# Shaping a minibinder against a bacterial solute-binding protein

The target was a solute-binding protein family 3/N-terminal domain-containing protein from Actinomycetota: MNKSSFRRAFYIIICSISLYSCASFPVDSEGTLDRARGDELVVGISENKPWTQTSGTGRYSGIEVDLIEGFADTIDADVQWLHAPESVLAEKIKNGQLDLMIGGLSSSSPWSSHMALSRPYHQFDGEEKVMGVRLGENDLMMALERYLAHEFGEIR

Our starting point was a 79-residue minibinder: MTLKEQFRELVEMIRAGKSADELLDYADLIQKRLRREVKQGKLSDRQKEAAYEALRKARKIAKYGEGSPEELEELIEQL

Backbone model:
């Protein structure tokens, strides 16, 4: 008995293209993690020392820069940085123009409609530090969180 | 020049007191070479791990003065 119940859904099946799209749960078969692996990871960065430090030369440093560079290494990706103010980055990630966003974001950030916030990877001065991931990119979020948990006691 | 020789050159630049920008620029060249060799399947998992760790340590020396070139040499020997 392989697909006869599948055929019985056939009478709703003129709508079935959309129904089967939902029923198949397209779990990022071509999601951002798979696209970035061996290619580019597009990361928005806003300045917030000591988490992120930017310069006019486009070279960046800071705790979160080091974490992102290390994460990108684990998936063999080059990091493509986009530097802008935090609110500009939030709009860009909402519009799918960024894969990730960093800048010392707090778990209380007002961006939950624009991006997925990671689990806190660190607590500093009463604030939980998180990173932003493009909405709907569960595989990317899981990979990032796994890396951050691994590095947790080594962050400076 | 081989990947191993490029890492040795980076160590010599660290010992010579090159600027952070010079060190980071060269580390970026090594990283681009490393990613190409990884895509080509030229490195074992152990070699890949050692190379990326060496890059991370070299960048910490360049950015923050953290670590030592001797730690890099130990990793480079695994390549």
């Amino acid at each position: 008995m392989n697909k006869s119940s599948f055929r019985r859904a056939f009478y709703i099946i003129i709508c079935s293209i959309s129904l089967y799209s939902c029923a198949s749960f397209p779990v990022d078969s071509e999601g951002t993690l798979d696209r970035a692996r061996g290619d580019e990871l597009v990361v928005g960065i806003s300045e917030n020392k000591p988490w992120t430090q930017t310069s006019g030369t486009g070279r960046y440093s800071g705790i979160e820069v080091d974490l992102i560079e290390g994460f990108a290494d684990t998936i063999d990706a080059d990091v493509q940085w986009l530097h802008a103010p935090e609110s500009v980055l939030a709009e860009k990630i909402k519009n799918g123009q960024l894969d990730l966003m960093i800048g010392g974001l707090s778990s209380s950030s007002p961006w939950s409609s624009h991006m997925a916030l990671s689990r806190p990877y660190h607590q500093f001065d009463g604030e939980e530090k998180v990173m932003g991931v493009r909405l709907g990119e569960n595989d990317l979020m899981m990979a990032l969180e796994r890396y951050l948990a691994h590095e947790f006691g080594e962050i400076r | 020049m081989t990947l191993k020789e490029q890492f040795r050159e980076l160590v010599e630049m660290i010992r010579a007191g090159k600027s952070a920008d010079e060190l980071l620029d060269y580390a970026d060249l090594i990283q681009k070479r490393l990613r190409r060799e990884v895509k080509q399947g030229k490195l074992s998992d152990r070699q890949k791990e050692a190379a990326y760790e060496a890059l991370r340590k070299a960048r910490k020396i360049a950015k923050y003065g953290e670590g030592s070139p001797e730690e890099l040499e130990e990793l480079i020997e695994q390549l």

The target site included helical residues V65, D66, E69, G70 and D73, strand residues R59, Y60, S61 and D78, and loop residues G38, T57, G62, D76 and A77. All structures and binding effects were estimated by modeling, and none was tested experimentally.

Each mutant was built on the baseline, the best binder so far. The starting design had no reliable placement on the target.

## 1. L29A and R59K

If L29A and R59K were made, the prediction went, the binder would bind better. A credible pose emerged, although binder A29 in helix 2 made no lasting target contact and K59 in helix 3 only grazed target E69. These contacts did not explain the gain, and neither replacement could be credited alone. Both entered the baseline.

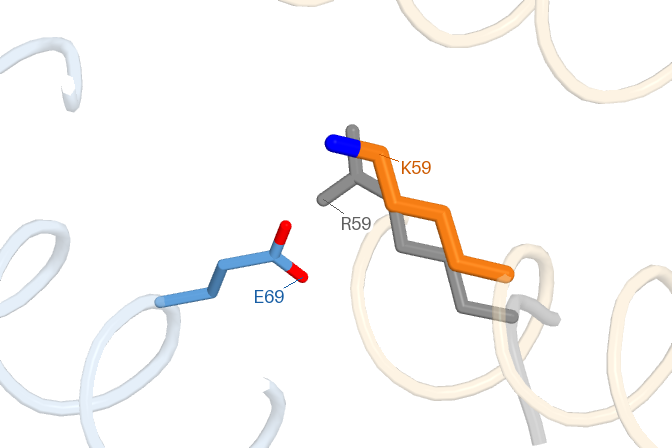
R59K is shown near target E69, with the old side chain gray, the new one orange and the target residue blue. The close-ups each come from a single predicted structure, whose polar contacts are dashed; the text counts only contacts that most of the models share.

## 2. R35Q and Y64V

Consider R35Q with Y64V, which greatly worsened predicted binding. Binder R35 in helix 2 had formed salt bridges with target D73 and D78, while Y64 in helix 3 had hydrogen-bonded to target D66 and the G62 backbone. The mutant had no dependable pose, perhaps for want of the charge, the hydroxyl or both.

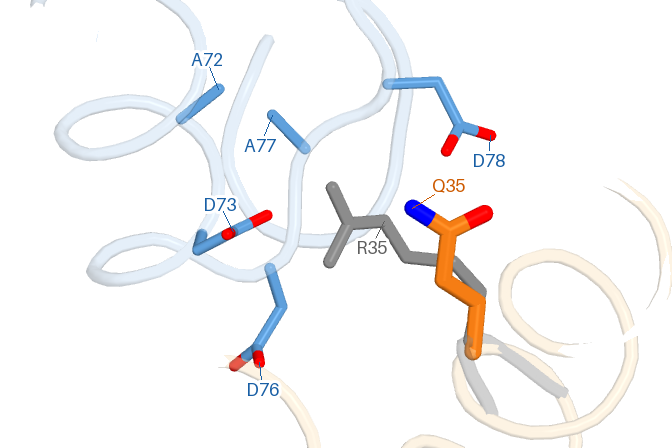
R35Q is overlaid on the baseline pose near target D73, D76, A77 and D78.

## 3. D28G and V38I

Computed scoring placed D28G with V38I far below the baseline. From binder helix 2, D28 had paired with target R59, and V38 had rested against target D76. No convincing complex remained. Glycine removes the charge and can loosen a helix, but this pair alone could not apportion blame.

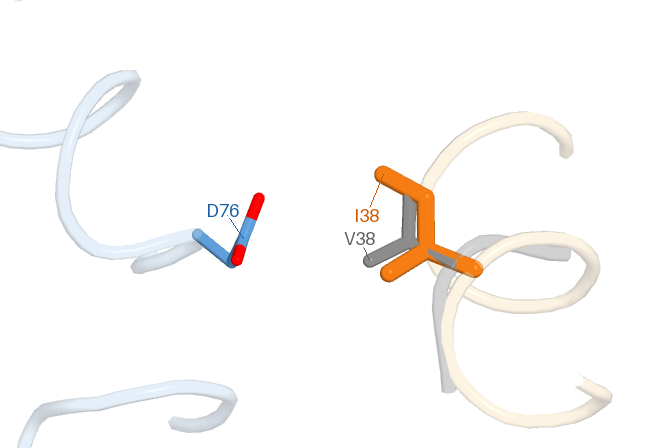
V38I is overlaid on the baseline pose beside target D76.

## 4. D28R

Swapped into the baseline, D28R severely impaired modeled binding. A positive side chain replaced the salt-bridge partner of target R59, and the binder's placement became uncertain. Together with the glycine mutant, this suggested that the negative charge mattered.

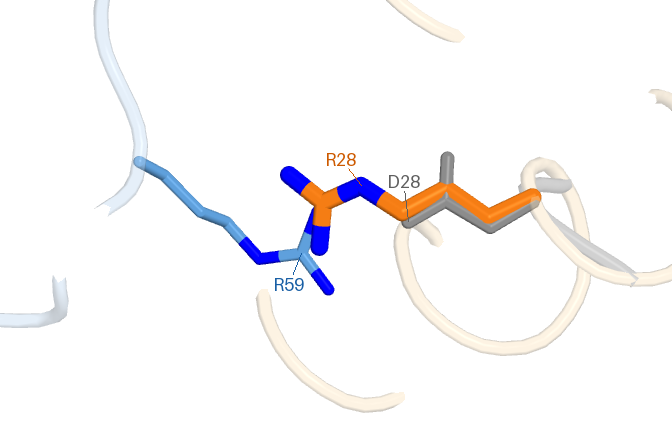
D28R is overlaid on the baseline pose beside target R59.

## 5. R35Y

With R35Y, the binder was expected to bind far worse. Besides bridging target D73 and D78, the arginine had hydrogen-bonded to the target's A77 backbone. Tyrosine gave no reliable pose, presumably because a neutral ring could not replace a flexible, charged donor among those acids.

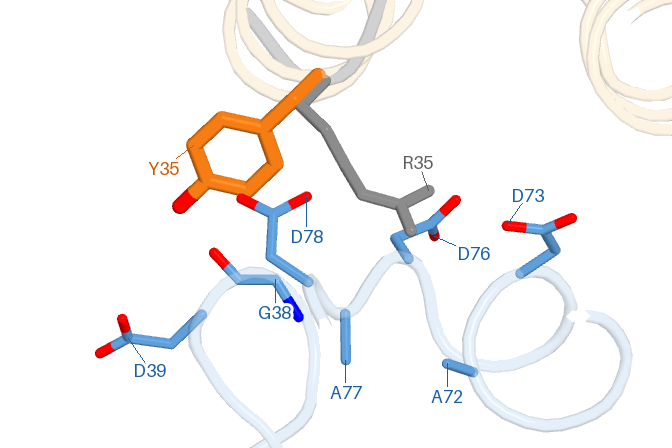
R35Y is superimposed on the baseline pose near target D73, D76, A77 and D78.

## 6. K60N and Y64Q

Take K60N with Y64Q, which sharply weakened predicted binding. In helix 3, binder K60 had merely brushed target D66, whereas Y64 had lain against target S61 and D66. The mutant could not be placed with confidence. Losing the ring seemed the likelier cause, though it was not isolated.

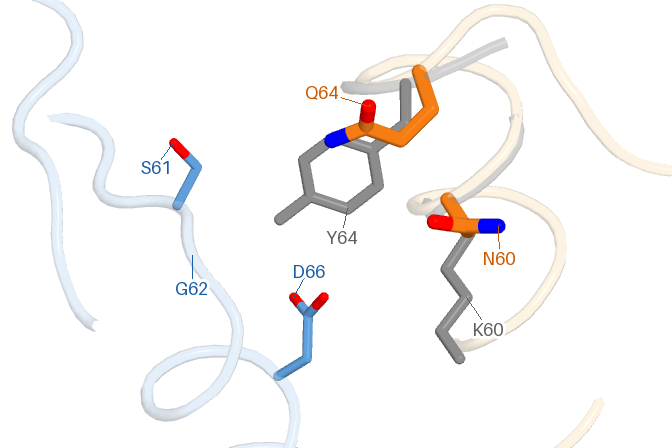
Y64Q and K60N are overlaid on the baseline pose near target S61, G62 and D66.

## 7. K63Q and Y64D

The calculations ranked K63Q with Y64D far beneath the baseline. Binder K63 in helix 3 had formed salt bridges with target D66 and E69. Neutralizing it while putting an acid next door plausibly made this end of the helix unsuited to the acidic surface, and no clear pose survived.

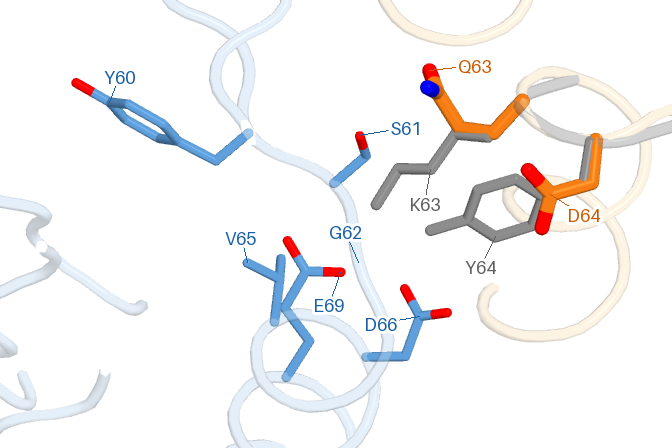
K63Q and Y64D are overlaid on the baseline pose near target S61, D66 and E69.

## 8. V38R

Introducing V38R impaired predicted binding. Valine had nestled against target D76, so arginine might have offered a salt bridge, yet the binder found no settled position. A nearby acid was apparently not enough to accommodate a long, charged side chain.

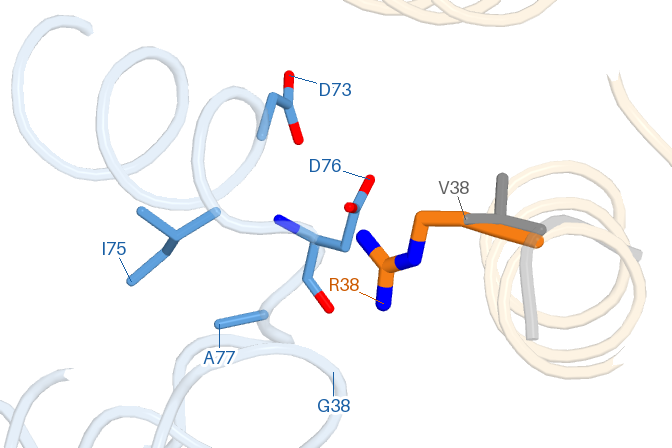
V38R is superimposed on the baseline pose near target G38, D73 and D76.

## 9. V38I

If V38I was made alone, the binder was predicted to bind better. Isoleucine leaned on target D76 as valine had, while packing was lost between binder K39 and target G38, and between binder Y64 and target S61. The larger branched side chain may have fitted more snugly, but the contacts did not establish why it helped. V38I joined the baseline, and the result pointed to D28G as the liability in mutant 3.

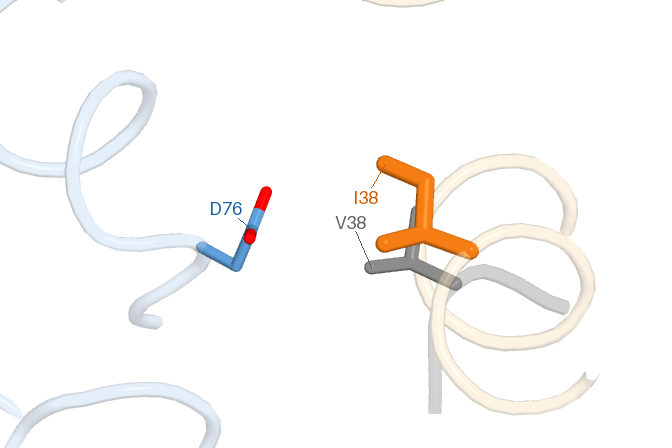
V38I is shown beside target D76.

## 10. Y52R

Now consider Y52R, which made computed binding much worse. In helix 3, the tyrosine had lain against target D73 and hydrogen-bonded to D76. Arginine left no trustworthy pose despite its complementary charge, suggesting that the ring's shape and hydroxyl mattered more.

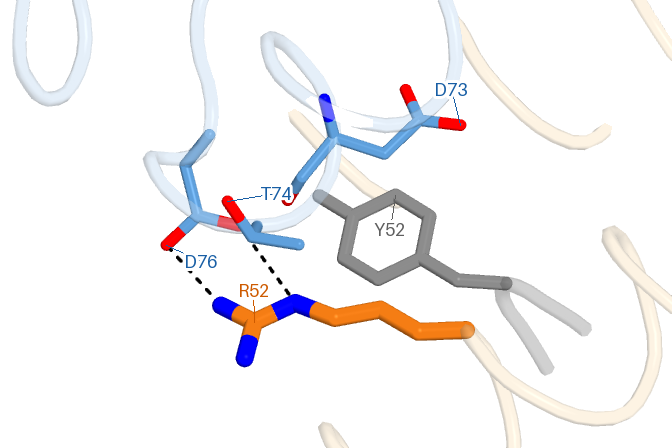
Y52R is shown near target D73, T74 and D76.

## 11. R35K and R56Q

Modeling put R35K with R56Q far below the baseline. Binder R35 had paired with target D73 and D78, and binder R56 in helix 3 also with D73. The mutant lacked a reliable placement. Lysine keeps the charge but lacks arginine's broad hydrogen-bonding group, and glutamine is neutral, so either could have been responsible.

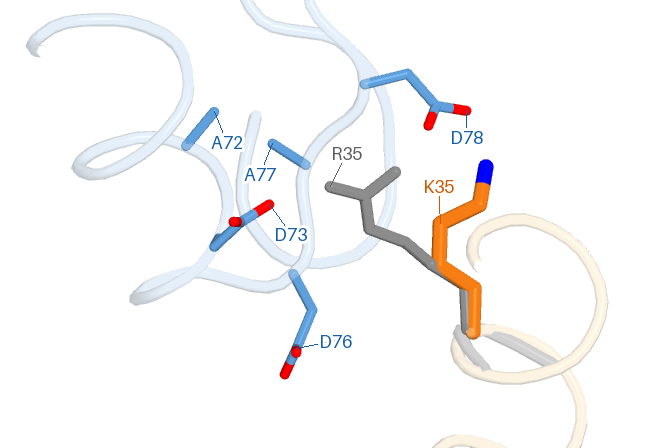
R35K is overlaid on the baseline pose near target D73, D76, A77 and D78.

## 12. L24Y

Placed in the baseline, L24Y weakened predicted binding. Both leucine and tyrosine at this helix 2 position sat against target R59, so the contacts left the decline unexplained.

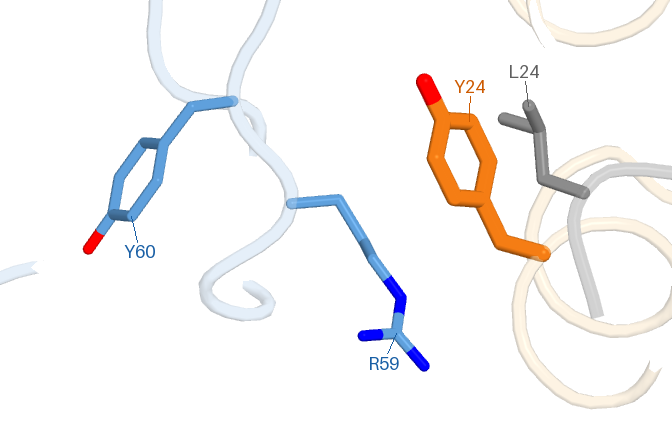
L24Y is shown beside target R59 and Y60.

## 13. Y64N

With Y64N, the binder was expected to bind far worse. The tyrosine had pressed against target D66 and hydrogen-bonded to it and to the G62 backbone. Asparagine yielded no convincing complex. This isolated position 64, and together with the valine, glutamine and aspartate mutants it suggested a need for tyrosine's ring and reach.

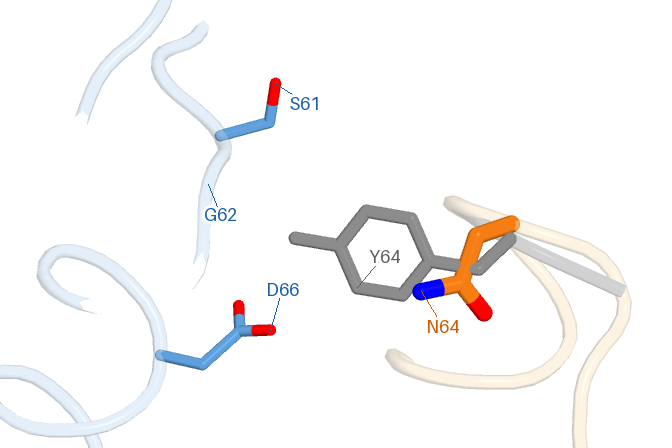
Y64N is overlaid on the baseline pose near target S61, G62 and D66.

## 14. K63R

Consider K63R, which greatly improved predicted binding. Arginine kept the salt bridges to target D66 and E69 and added packing against target S61, which binder Y64 also touched again. Its broad, flat tip probably enlarged the contact surface while preserving the charge. K63R was carried into the baseline.

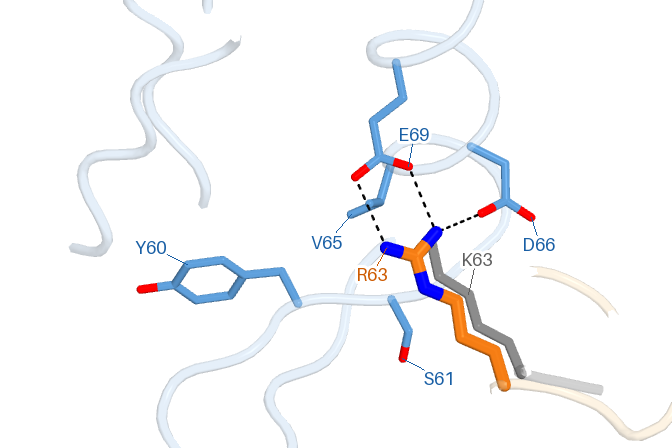
K63R is shown near target S61, D66 and E69.

## 15. Y52K

Computed scoring left Y52K far below the baseline. Lysine stayed against target D73, hydrogen-bonded to its backbone, and traded tyrosine's hydrogen bond to target D76 for a salt bridge. However, binder K48 lost its own salt bridge to D76, and binder R35 its hydrogen bond to that residue's backbone. As perhaps with Y52R, another positive charge may have disturbed neighbors already serving these acids.

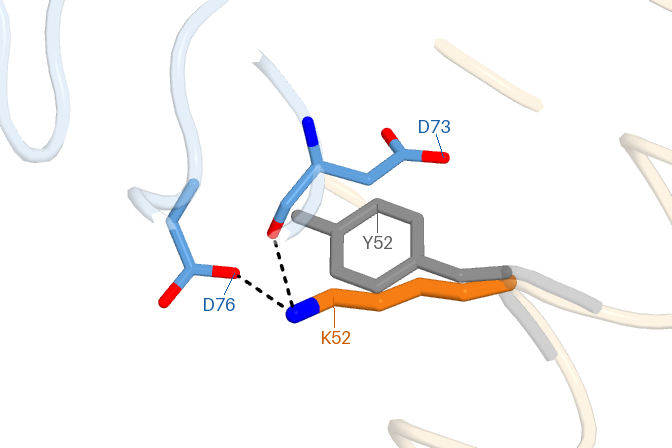
Y52K is shown beside target D73 and D76.

## 16. K39R and K59E

Swapped in together, K39R and K59E severely impaired modeled binding. Binder K39 in helix 2 and K59 had only skimmed target G38 and E69, respectively. The mutant took a different pose, with binder R39 lacking a steady partner and E59 touching target V88 and pairing with K92. An acid near target E69 may have disfavored the original pose, though neither replacement was tested alone.

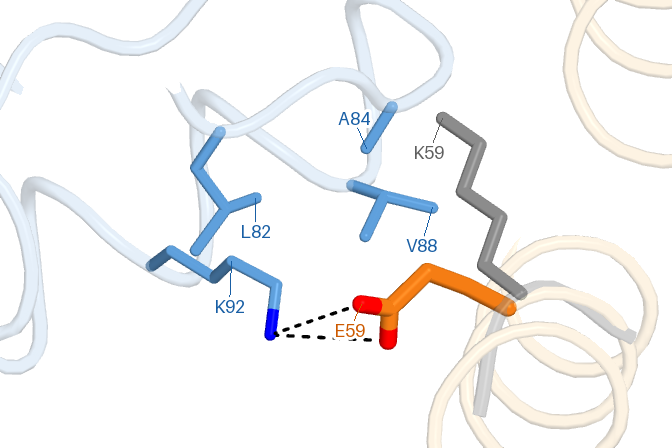
K59E is shown near target V88 and K92, with the old binder laid onto the new pose.

## 17. I38M and R63N

If I38M and R63N were made, far worse binding was predicted. Binder I38 had by then only brushed target D76, whereas R63 had engaged target S61, D66 and E69. No dependable pose remained. Short, neutral asparagine was the likelier cause, although methionine could have contributed.

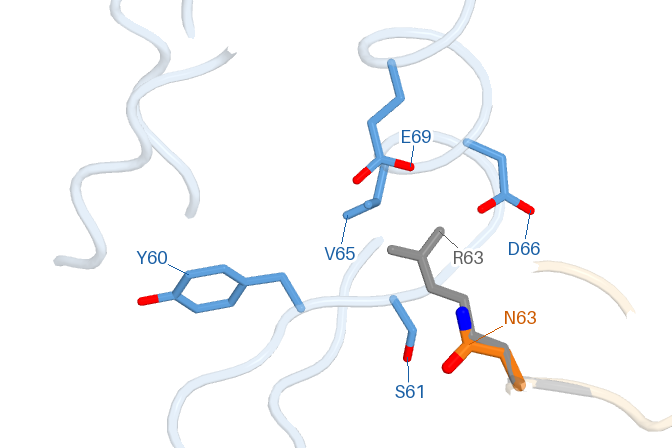
R63N is overlaid on the baseline pose near target S61, D66 and E69.

## 18. L24F and R63L

Take L24F with R63L, which sharply worsened computed binding. Binder L24 had rested on target R59, and leucine at position 63 could not reproduce arginine's salt bridges to target D66 and E69. The placement became uncertain. Both the lost charge and, recalling L24Y, the aromatic ring were plausible liabilities.

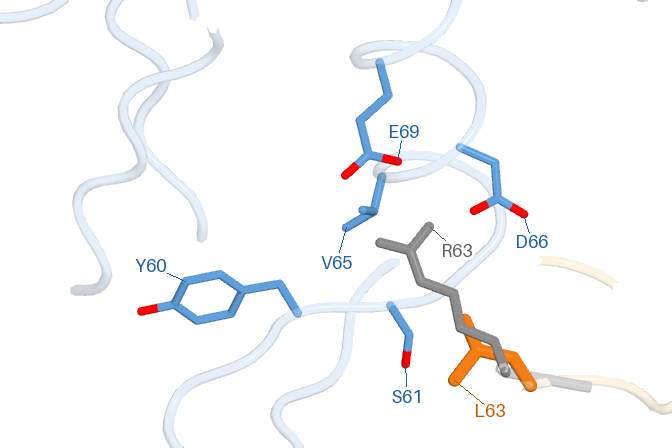
R63L is superimposed on the baseline pose near target S61, D66 and E69.

## The best design and its lessons

The best design carried L29A, V38I, R59K and K63R: MTLKEQFRELVEMIRAGKSADELLDYADAIQKRLRREIKQGKLSDRQKEAAYEALRKAKKIARYGEGSPEELEELIEQL

It had a confidently modeled interface and was predicted to bind far better than the start.

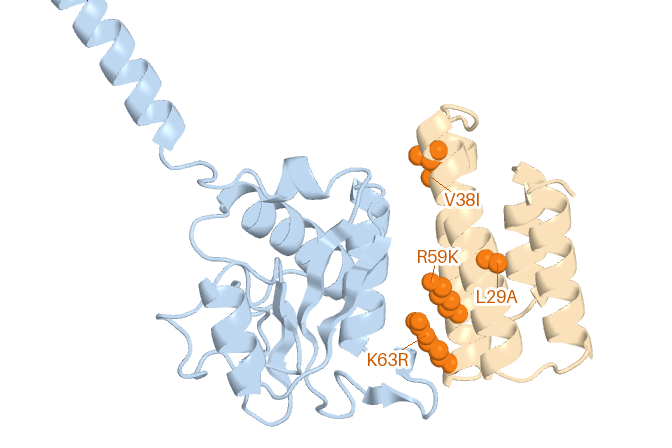
The final complex shows the target in pale blue and the binder in pale orange, with side chains that differ from the start as orange spheres.

So what did this target want? The predictions favored charges matched patch by patch across binder helices 2 and 3. Target R59 was met by the binder's acidic D21, D25 and D28, with aliphatic L24 alongside. Target D73, D76 and D78 were met by the binder's basic R56, K48 and R35, respectively. At binder position 63, facing target D66 and E69, arginine was preferred to lysine.

The predictions also favored tyrosine at binder positions 52 and 64, combining packing with hydrogen bonding, and branched, hydrophobic isoleucine at 38. They argued against removing the charge at 28, 35 or 63, putting an aromatic ring at 24, or adding a positive charge at 38 or 52 simply because a target acid lay nearby.